User: A tryptophan sits on a helix at the edge of an acid-rich site on a PqqD family protein from an Ilumatobacteraceae bacterium. What should an antibody Fv offer this surface?

Target: MTAERRLPATMPRKRDQVMVAEFDTELVVLVPEHRQAHHLDDGLSLVLDSCDGETPTAQIVTEVTDGTGETVRDVERWLAGSIEVLHNLNMLEADAAWTSAD

Starting Fv: VH: QVQLVQSGAEVKKPGASVKVSCKASGYISILDYINWVRQAPGQGLEWMGWILPSRGRTNYAQKVQGRVTMTADTSTSTAYMDLRSLRSDDTAVYYCARHIIVIYGLPSPKELVWGQGTTVTVSS VL: DIVMTQTPLSLSVTPGQPASISCKSSQSIVREYGPTRLYWYLQKPGQPPQLLIYEVSNRYSGVPDRFSGSGSGTDFTLKISRVEAEDVGIYYCMQSSFTPFTFGQGTKVEIK

Folding the sequences together gives this model.
Amino acid sequence: MTAERRLPATMPRKRDQVMVAEFDTELVVLVPEHRQAHHLDDGLSLVLDSCDGETPTAQIVTEVTDGTGETVRDVERWLAGSIEVLHNLNMLEADAAWTSAD
Amino acid sequence: QVQLVQSGAEVKKPGASVKVSCKASGYISILDYINWVRQAPGQGLEWMGWILPSRGRTNYAQKVQGRVTMTADTSTSTAYMDLRSLRSDDTAVYYCARHIIVIYGLPSPKELVWGQGTTVTVSS
Amino acid sequence: DIVMTQTPLSLSVTPGQPASISCKSSQSIVREYGPTRLYWYLQKPGQPPQLLIYEVSNRYSGVPDRFSGSGSGTDFTLKISRVEAEDVGIYYCMQSSFTPFTFGQGTKVEIK
């Protein structure tokens, strides 16, 4: 069984060690361990910008649902997937649920 | 239907400033960015910049860099464009246009809406 | 800056006949991620621009199917299969793939 992926109650927190540059509405992120820049599309950029460790994930889901007209379920899946991508790129602070999954 | 309603026409002297407002009839979300575009009499459309209201991020066209400030008040769903040090060649109709960022992996955004325009006349 | 060049700058069309407008960018506007942000607008006299086509080929809500967009890379086309009186105005292409966002010069379409 792989670690289960579910939407956390609040947005995770971006690591202070990553360097972020703006490129139009998108972000380019340098992760020290990788020694290369990662160009995030608009969706991942929006999610990383929201990774303040405080914003409820339900708030993000509501705003994206309202803006796209997609179902809550599809938006939740997209947000959870996006957080997973950012986590796997080592851009997020570890939280208890994810550190224990290793 | 989301609508954008802009403030009324302005007549200004060279050297003055103008602040145009753009009020959305609906909620401005984290997906929204507001573009400002102007059109001088008998001319084509010229992009001036955008603001991402939820984050306060802006991007300004080089021609107006240093003279323009774009702001937003999300509590009132209103964006503002402040253009300073006006010249006669700033005479134009100024439009705001609401765009939604495209999220790869979700269906396309719905509405790309323009305000009715605000005529700004700069004359001595 | 990416220059968007429209041809022709003016079209006079017999009602019911097709029209075609070309828009060429000075460099590729294809993005590494996501769709190419090439848009077509129609501006009628005294009105703001109204969206016809978004992201190269997608018709905006309420736009008749006689309008179609196509293209890739640097070459884009708007086609009107049968021009009607309500289609009169100035057509603009616009790219928002890269800042600064830029418009073509416009193509005036008129009847007769």
């Amino acid at each position: 069984m792989t670690a289960e992926r579910r939407l956390p109650a609040t947005m995770p927190r971006k690591r202070d060690q990553v360097m972020v540059a703006e490129f139009d509405t998108e972000l380019v992120v340098l992760v020290p361990e990788h020694r290369q820049a990662h160009h995030l599309d608009d969706g991942l950029s929006l999610v990383l910008d929201s990774c303040d460790g405080e914003t409820p994930t339900a708030q993000i889901v509501t705003e994206v649902t309202d803006g796209t007209g997609e179902t809550v379920r599809d938006v939740e899946r997209w947000l959870a997937g996006s957080i997973e991508v950012l986590h796997n790129l080592n851009m997020l602070e570890a939280d208890a649920a994810w550190t224990s999954a290793d | 239907q989301v609508q954008l309603v802009q403030s009324g026409a302005e007549v200004k002297k060279p050297g003055a400033s103008v602040k145009v407002s753009c009020k959305a009839s609906g909620y401005i979300s984290i997906l929204d960015y507001i573009n400002w575009v102007r059109q001088a009499p008998g001319q084509g459309l010229e992009w001036m910049g955008w603001i991402l209201p939820s984050r306060g991020r802006t991007n300004y066209a080089q021609k107006v860099q240093g003279r323009v400030t774009m702001t937003a008040d999300t509590s009132t769903s209103t964006a503002y464009m402040d253009l300073r040090s006006l010249r006669s060649d700033d005479t134009a109709v100024y439009y705001c246009a609401r765009h939604i960022i495209v999220i790869y992996g979700l269906p396309s955004p719905k509405e790309l809406v323009w305000g009715q325009g605000t005529t700004v006349t700069v004359s001595s | 800056d990416i220059v968007m060049t429209q041809t022709p700058l003016s079209l006079s069309v017999t009602p019911g006949q097709p029209a075609s407008i070309s828009c060429k960018s000075s460099q590729s506007i294809v993005r590494e991620y996501g769709p190419t942000r090439l848009y077509w607008y129609l501006q009628k006299p005294g009105q703001p621009p109204q969206l016809l086509i978004y992201e190269v080929s997608n018709r905006y809500s309420g736009v008749p199917d006689r309008f179609s967009g196509s293209g890739s890379g640097t070459d884009f086309t708007l086609k009107i299969s049968r021009v009607e009186a309500e289609d009169v105005g100035i057509y603009y292409c616009m790219q928002s793939s890269f800042t600064p966002f830029t418009f073509g010069q416009g193509t005036k379409v008129e009847i007769k």

Advisor: That is target Trp78, which the starting design meets with HC Ile103 and HC Leu106. HC and LC mark the antibody's heavy and light chains, each numbered sequentially. All structures and binding outcomes here are computational estimates, and none has been measured.

User: What does serine in place of HC Leu31 do?

Advisor: It is predicted to be harmful. In CDR-H1, the leucine rests against target Leu46, Val64 and Gly67. With serine, no reliable binding pose emerges, perhaps because a small polar side chain covers that greasy patch poorly.

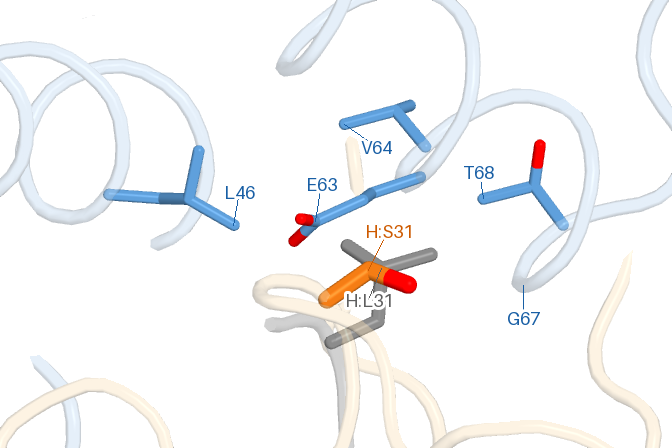
Serine in place of HC Leu31 near target Leu46, Val64 and Gly67, with the old side chain gray, the new one orange and target residues blue. These views use one predicted model apiece and draw its polar contacts as dashes; the text follows the consensus of the predictions, so the two can differ.

User: And phenylalanine in place of HC Ile30, lysine in place of LC Arg37 and methionine in place of LC Phe98?

Advisor: That round is a large predicted loss. HC Ile30 nestles against target Leu46, Ile60 and Glu63, LC Arg37 forms a salt bridge with target Asp42, and LC Phe98 lies on target Phe23. The variant has no trustworthy pose, and no single swap can be blamed.

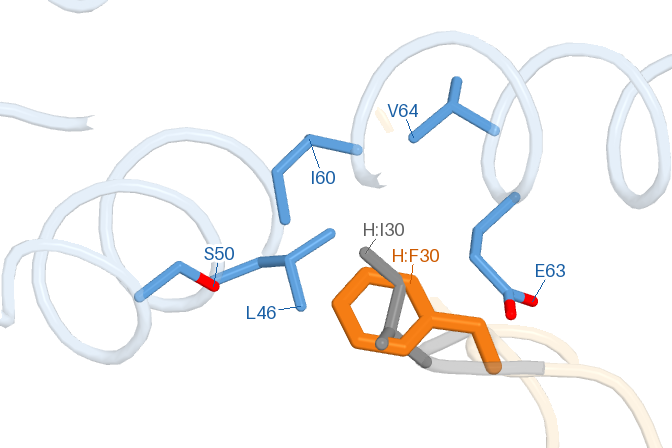
Phenylalanine in place of HC Ile30, near target Leu46, Ile60 and Glu63.

User: What about tyrosine in place of HC Lys110, leucine in place of LC Glu32 and serine in place of LC Tyr33?

Advisor: They are predicted to be harmless but no help, so the starting design stays. HC position 110 loses its hydrogen bond to the backbone of target Thr68. LC position 33 stops packing on target His39, which LC position 32 only grazes either way. The lost contacts appear dispensable here.

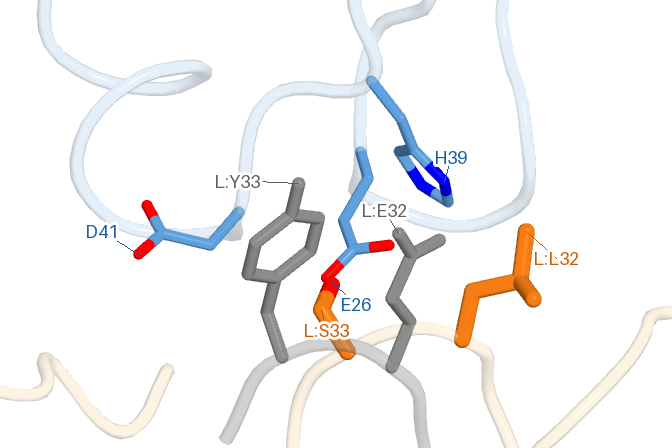
Serine in place of LC Tyr33 and leucine in place of LC Glu32, near target Glu26 and His39.

User: How does glycine in place of HC Ile101 fare?

Advisor: It is predicted to destabilize the complex severely. This CDR-H3 isoleucine leans on target Asp42, and with glycine the pose becomes uncertain. Removing the side chain may both leave a gap and loosen the loop.

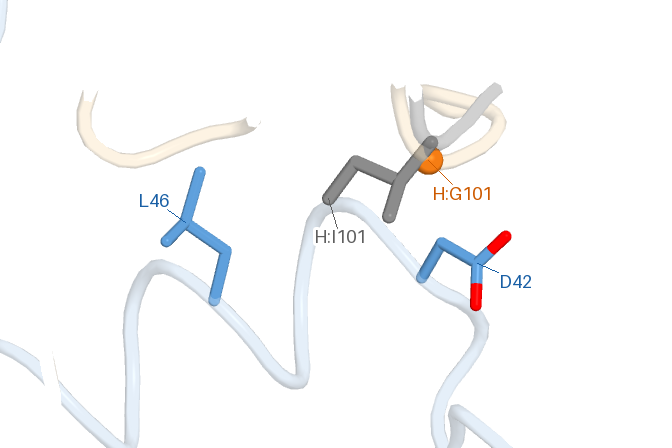
Glycine in place of HC Ile101, near target Asp42 and Leu46.

User: Suppose we put arginine in place of HC Asn59 and tryptophan in place of HC Ile103?

Advisor: The pair is predicted to impair binding greatly. HC Asn59 only brushes target Asp24, while HC Ile103 fits against target Gly43 and Trp78. Both replacements are bulkier, so crowding is plausible, but there is no dependable pose to check.

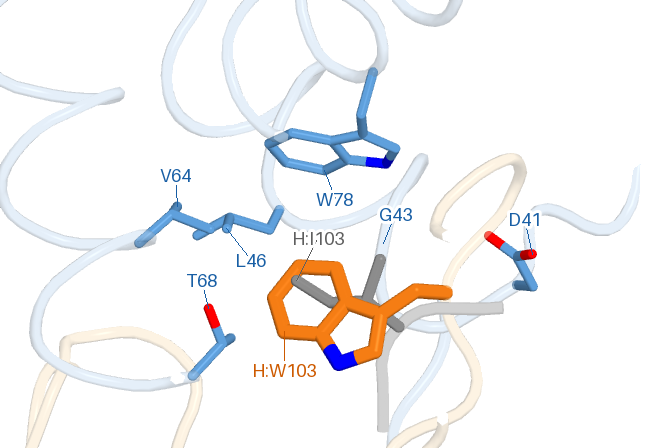
Tryptophan in place of HC Ile103, near target Gly43 and Trp78.

User: What comes of threonine in place of HC Ser29 and valine in place of HC Leu31?

Advisor: A predicted gain, making this the best design so far. Where the serine hardly reaches target Glu63, threonine packs on it and on target Gly67. The valine keeps target Val64 and Gly67 and trades Leu46 for Thr68. Although HC Tyr27 leaves target Glu63, these compact, branched residues may seat the loop better on the helix. Their shares of the gain are unknown.

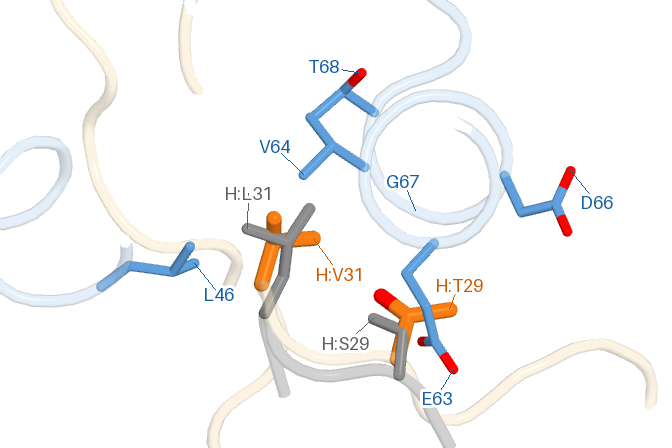
Valine in place of HC Leu31 and threonine in place of HC Ser29, near target Glu63, Val64, Gly67 and Thr68.

User: From there, how about histidine in place of HC Ile30 and arginine in place of LC Thr99?

Advisor: They are predicted to be very harmful, and no convincing pose remains. The isoleucine's hydrophobic contacts now include target Val64, and the threonine hydrogen-bonds to target Asp24. A polar ring might suit the first spot badly, or a long arginine might crowd the second.

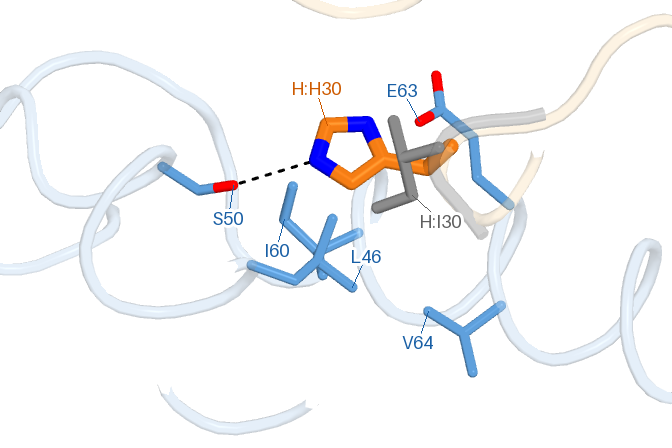
Histidine in place of HC Ile30, near target Leu46, Ile60 and Val64.

User: And tryptophan in place of HC Ile30, valine in place of LC Tyr33 and glycine in place of LC Ser97?

Advisor: The predicted loss is large, again without a reliable pose. LC Tyr33's contact with target His39 has already looked dispensable, and LC Ser97 merely skims target Asp24. Suspicion therefore falls on fitting a big ring into the isoleucine's niche, though that swap is not isolated.

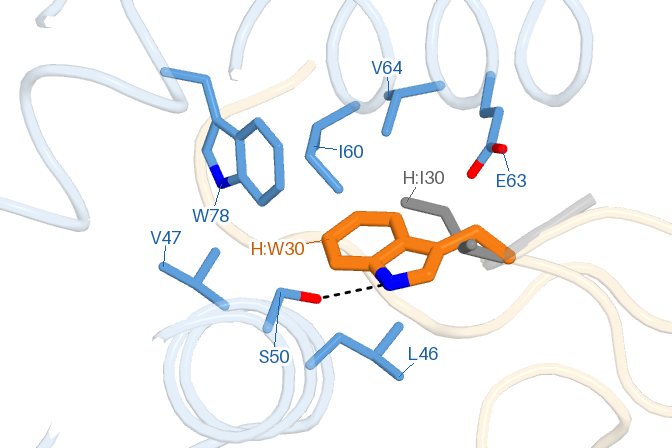
Tryptophan in place of HC Ile30, near target Leu46, Ile60 and Val64.

User: What happens with glycine in place of HC Tyr104, lysine in place of HC Glu111 and tyrosine in place of LC Phe101?

Advisor: Together they are predicted to improve binding, and all carry forward. LC position 101, previously without steady contact, now packs on target Asp24 and hydrogen-bonds to it, as its added hydroxyl allows. HC Trp50 and LC Arg37 also bond to that aspartate, while LC Thr99 loses its bond. The lysine barely reaches target Asp66 and Gly67, but its charge should suit an acidic surface. The glycine gives up only glancing contact. No one swap can take the credit.

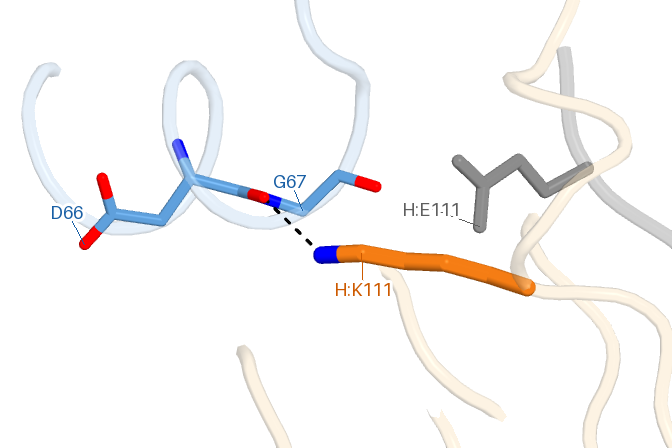
Lysine in place of HC Glu111, near target Asp66 and Gly67.

User: What of phenylalanine in place of HC Arg57, isoleucine in place of HC Thr58 and glutamate in place of HC Ile101?

Advisor: This round is predicted to destabilize the complex markedly. Phenylalanine still touches target Glu22 and Asp49 but cannot make the arginine's salt bridges to them. The glutamate abandons the isoleucine's packing on target Asp42 and Leu46, possibly through charge repulsion. HC position 58 loses only a faint touch on target Glu22.

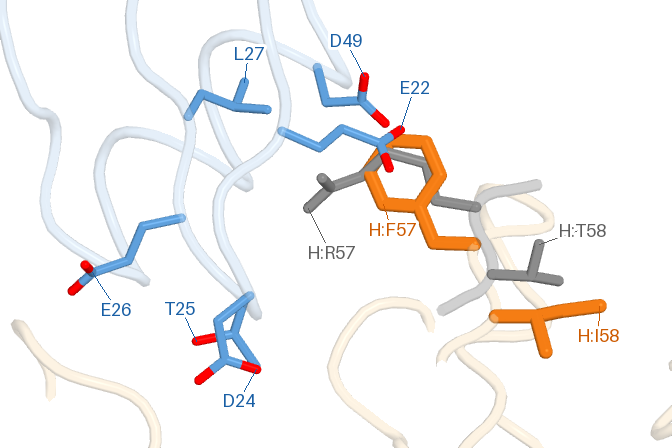
Phenylalanine in place of HC Arg57 and isoleucine in place of HC Thr58, near target Glu22 and Asp49.

User: How about threonine in place of HC Ile30, glutamate in place of HC Ile100 and tyrosine in place of LC Arg31?

Advisor: These are predicted to impair binding. The threonine loses the isoleucine's packing on target Leu46 and Glu63, and HC position 100 loses light contact with target Gly67 and Thr68. The tyrosine trades a salt bridge with target Glu26 for hydrogen bonds to target Glu26 and His39 and packing on target Phe23, which apparently does not compensate.

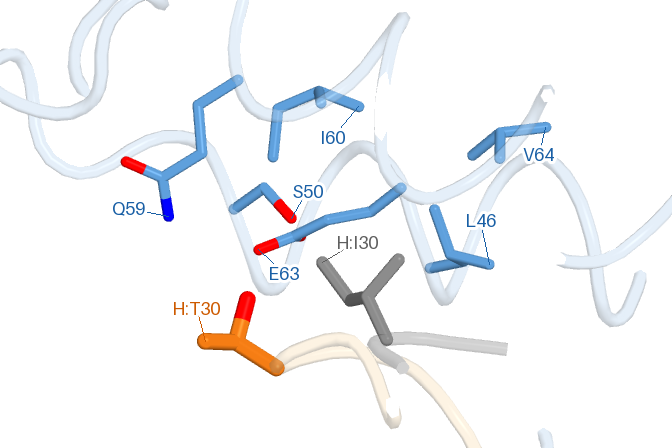
Threonine in place of HC Ile30, near target Leu46 and Glu63.

User: And tyrosine in place of HC Arg55 with leucine in place of HC Arg57?

Advisor: That brings a heavy predicted loss. Both CDR-H2 arginines form salt bridges with target Asp49, and HC Arg57 also pairs with target Glu22. Neutral replacements yield no credible pose, suggesting that this acidic patch needs positive partners.

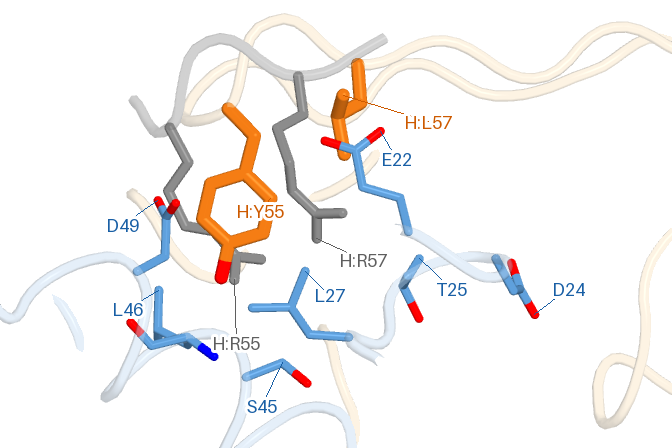
Tyrosine in place of HC Arg55 and leucine in place of HC Arg57, near target Glu22 and Asp49.

User: What does valine in place of HC Thr29 do?

Advisor: It is predicted to be very harmful. Threonine packs on target Glu63 and Gly67, whereas the similarly shaped valine scarcely reaches Glu63. HC Val31 also leaves target Thr68, and HC Arg55 loses its salt bridge to target Asp49. The hydroxyl, shared with the original serine, may help position the loop, though the contacts don't show how.

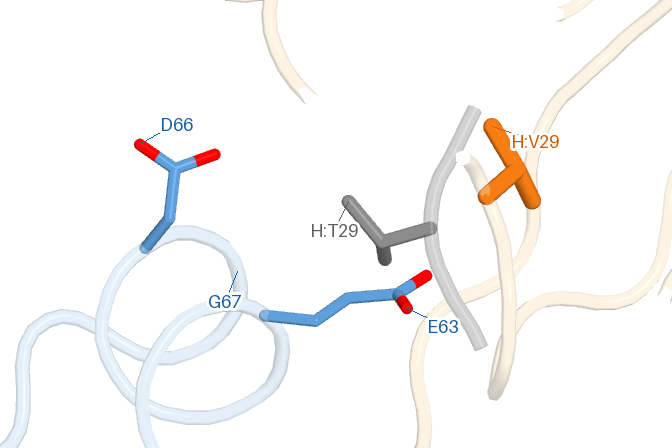
Valine in place of HC Thr29, near target Glu63, Asp66 and Gly67.

User: What about leucine in place of HC Thr58, glutamine in place of HC Ile101 and aspartate in place of LC Arg37?

Advisor: The set is predicted to impair binding sharply. LC position 37 loses its salt bridges to target Asp24 and Asp42, and an aspartate would tend to repel both. The glutamine keeps target Asp42 but loses Leu46, while HC position 58 drifts from target Glu22. The charge reversal is a likely contributor.

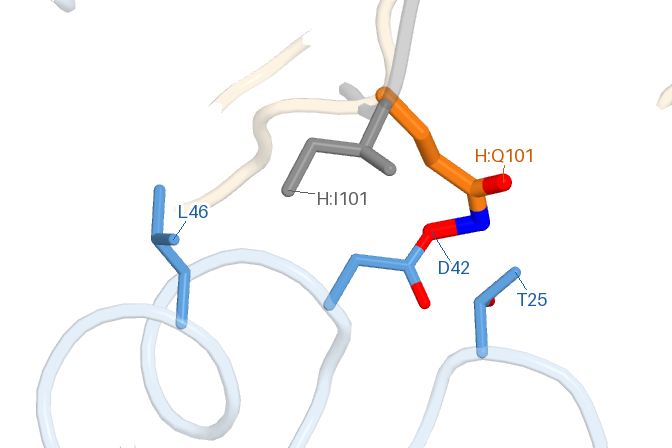
Glutamine in place of HC Ile101, near target Asp42 and Leu46.

User: And valine in place of HC Ile103 with glycine in place of LC Ser96?

Advisor: They are predicted to destabilize the complex. Valine still packs on target Trp78, and glycine grazes target Asp24 just as serine does, so the contacts don't explain the result.

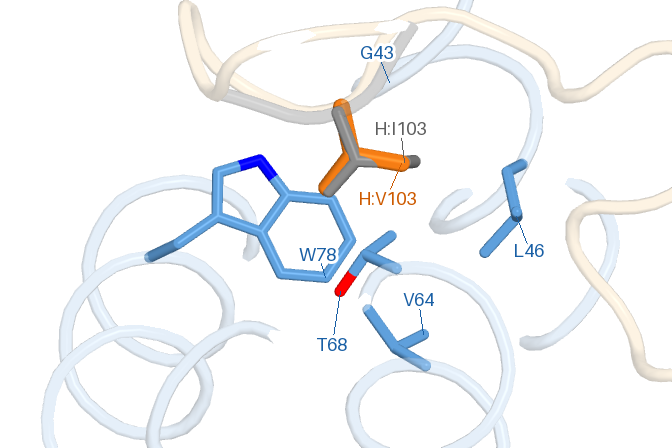
Valine in place of HC Ile103, near target Gly43 and Trp78.

User: How do lysine in place of HC Arg55, glutamine in place of HC Arg57 and tryptophan in place of HC Ile103 fare?

Advisor: The prediction is a large loss. Lysine forms salt bridges with target Glu22 and Asp49 but lacks the arginine's packing on target Leu46. Glutamine hydrogen-bonds to target Glu22 where arginine made salt bridges, and tryptophan only skims target Trp78 where isoleucine packed against it. Reduced charge and poorer fit could both matter.

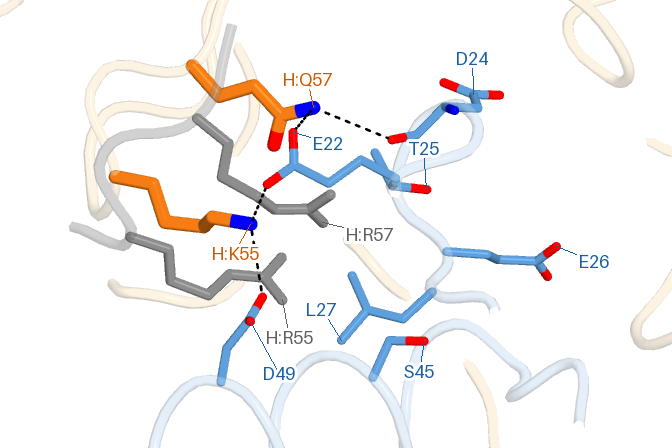
Glutamine in place of HC Arg57 and lysine in place of HC Arg55, near target Glu22 and Asp49.

User: What about glutamine in place of HC Trp50?

Advisor: It is predicted to be harmful. The tryptophan covers target Asp24 and Thr25 and hydrogen-bonds to the aspartate, while glutamine keeps only Thr25. HC Asn59 and LC Thr99 pick up contacts with target Asp24, but seemingly cannot replace a broad ring that also donates a hydrogen bond.

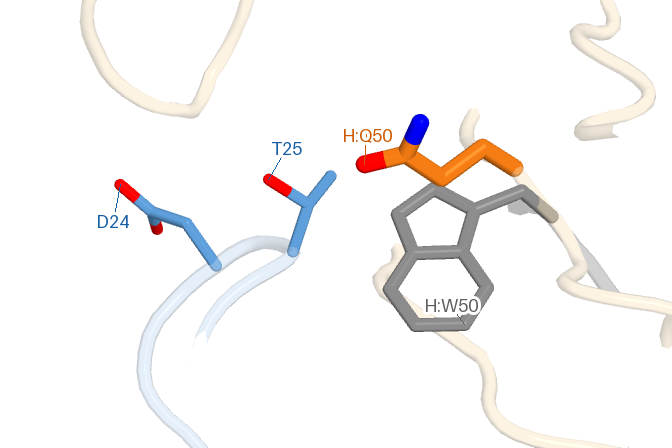
Glutamine in place of HC Trp50, near target Asp24 and Thr25.

User: And lysine in place of HC Ser54?

Advisor: That swap is predicted to stabilize the complex, and it is kept. Serine hardly reaches target Glu63, whereas the longer, positive lysine forms a salt bridge with it, the likely source of the gain. HC Pro107 also settles against target Glu70, though HC Arg57 loses a hydrogen bond to the backbone of target Thr25.

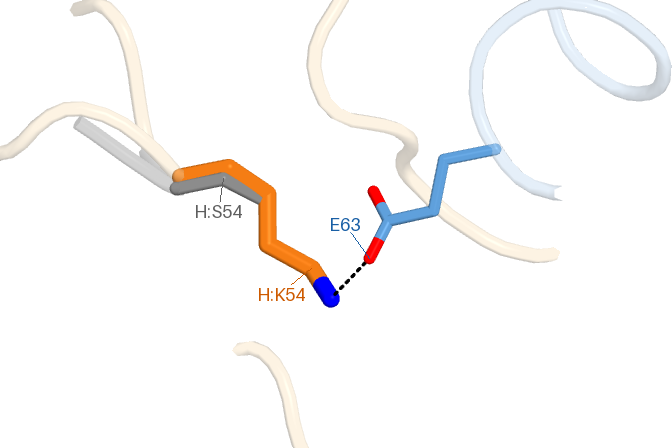
Lysine in place of HC Ser54, near target Glu63.

User: Which design comes out best overall?

Advisor: This one, with a confidently modelled interface and a large predicted gain over the start. It carries HC Thr29, Val31, Lys54, Gly104 and Lys111, plus LC Tyr101.

Final Fv: VH: QVQLVQSGAEVKKPGASVKVSCKASGYITIVDYINWVRQAPGQGLEWMGWILPKRGRTNYAQKVQGRVTMTADTSTSTAYMDLRSLRSDDTAVYYCARHIIVIGGLPSPKKLVWGQGTTVTVSS VL: DIVMTQTPLSLSVTPGQPASISCKSSQSIVREYGPTRLYWYLQKPGQPPQLLIYEVSNRYSGVPDRFSGSGSGTDFTLKISRVEAEDVGIYYCMQSSFTPYTFGQGTKVEIK

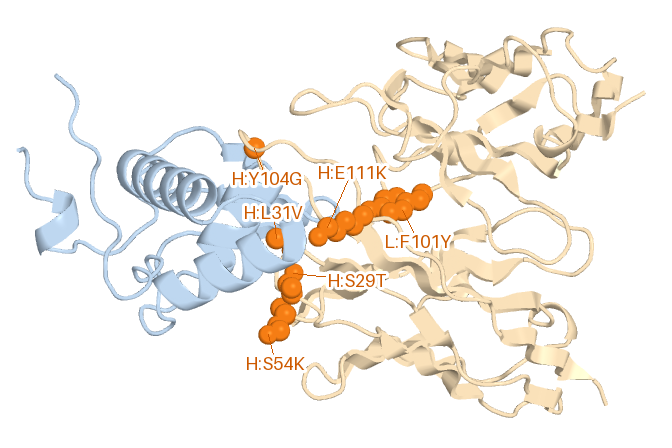
The whole final complex, with the target pale blue, the binder pale orange and side chains that differ from the start as orange spheres.

User: So what does this target want from a binder?

Advisor: The predictions favor positive side chains facing its acids: HC Lys54 at target Glu63, HC Arg55 and Arg57 around target Asp49 and Glu22, and LC Arg37 among target Asp24, Glu26 and Asp42. They favor branched hydrophobic residues on its helices, with HC Ile30 and Ile101 at target Leu46, HC Val31 at target Val64 and HC Ile103 at target Trp78. Target Asp24 suits aromatic hydrogen-bond donors, HC Trp50 and LC Tyr101, and HC position 29 suits a small hydroxyl-bearing side chain.

They disfavor serine at HC position 31, glycine at HC position 101, valine at HC position 29 and glutamine at HC position 50, each seen on its own. With less certainty, since those swaps come in groups, they argue against rings at HC positions 30 and 103, neutralizing the interface arginines, and adding acids opposite this already acidic surface.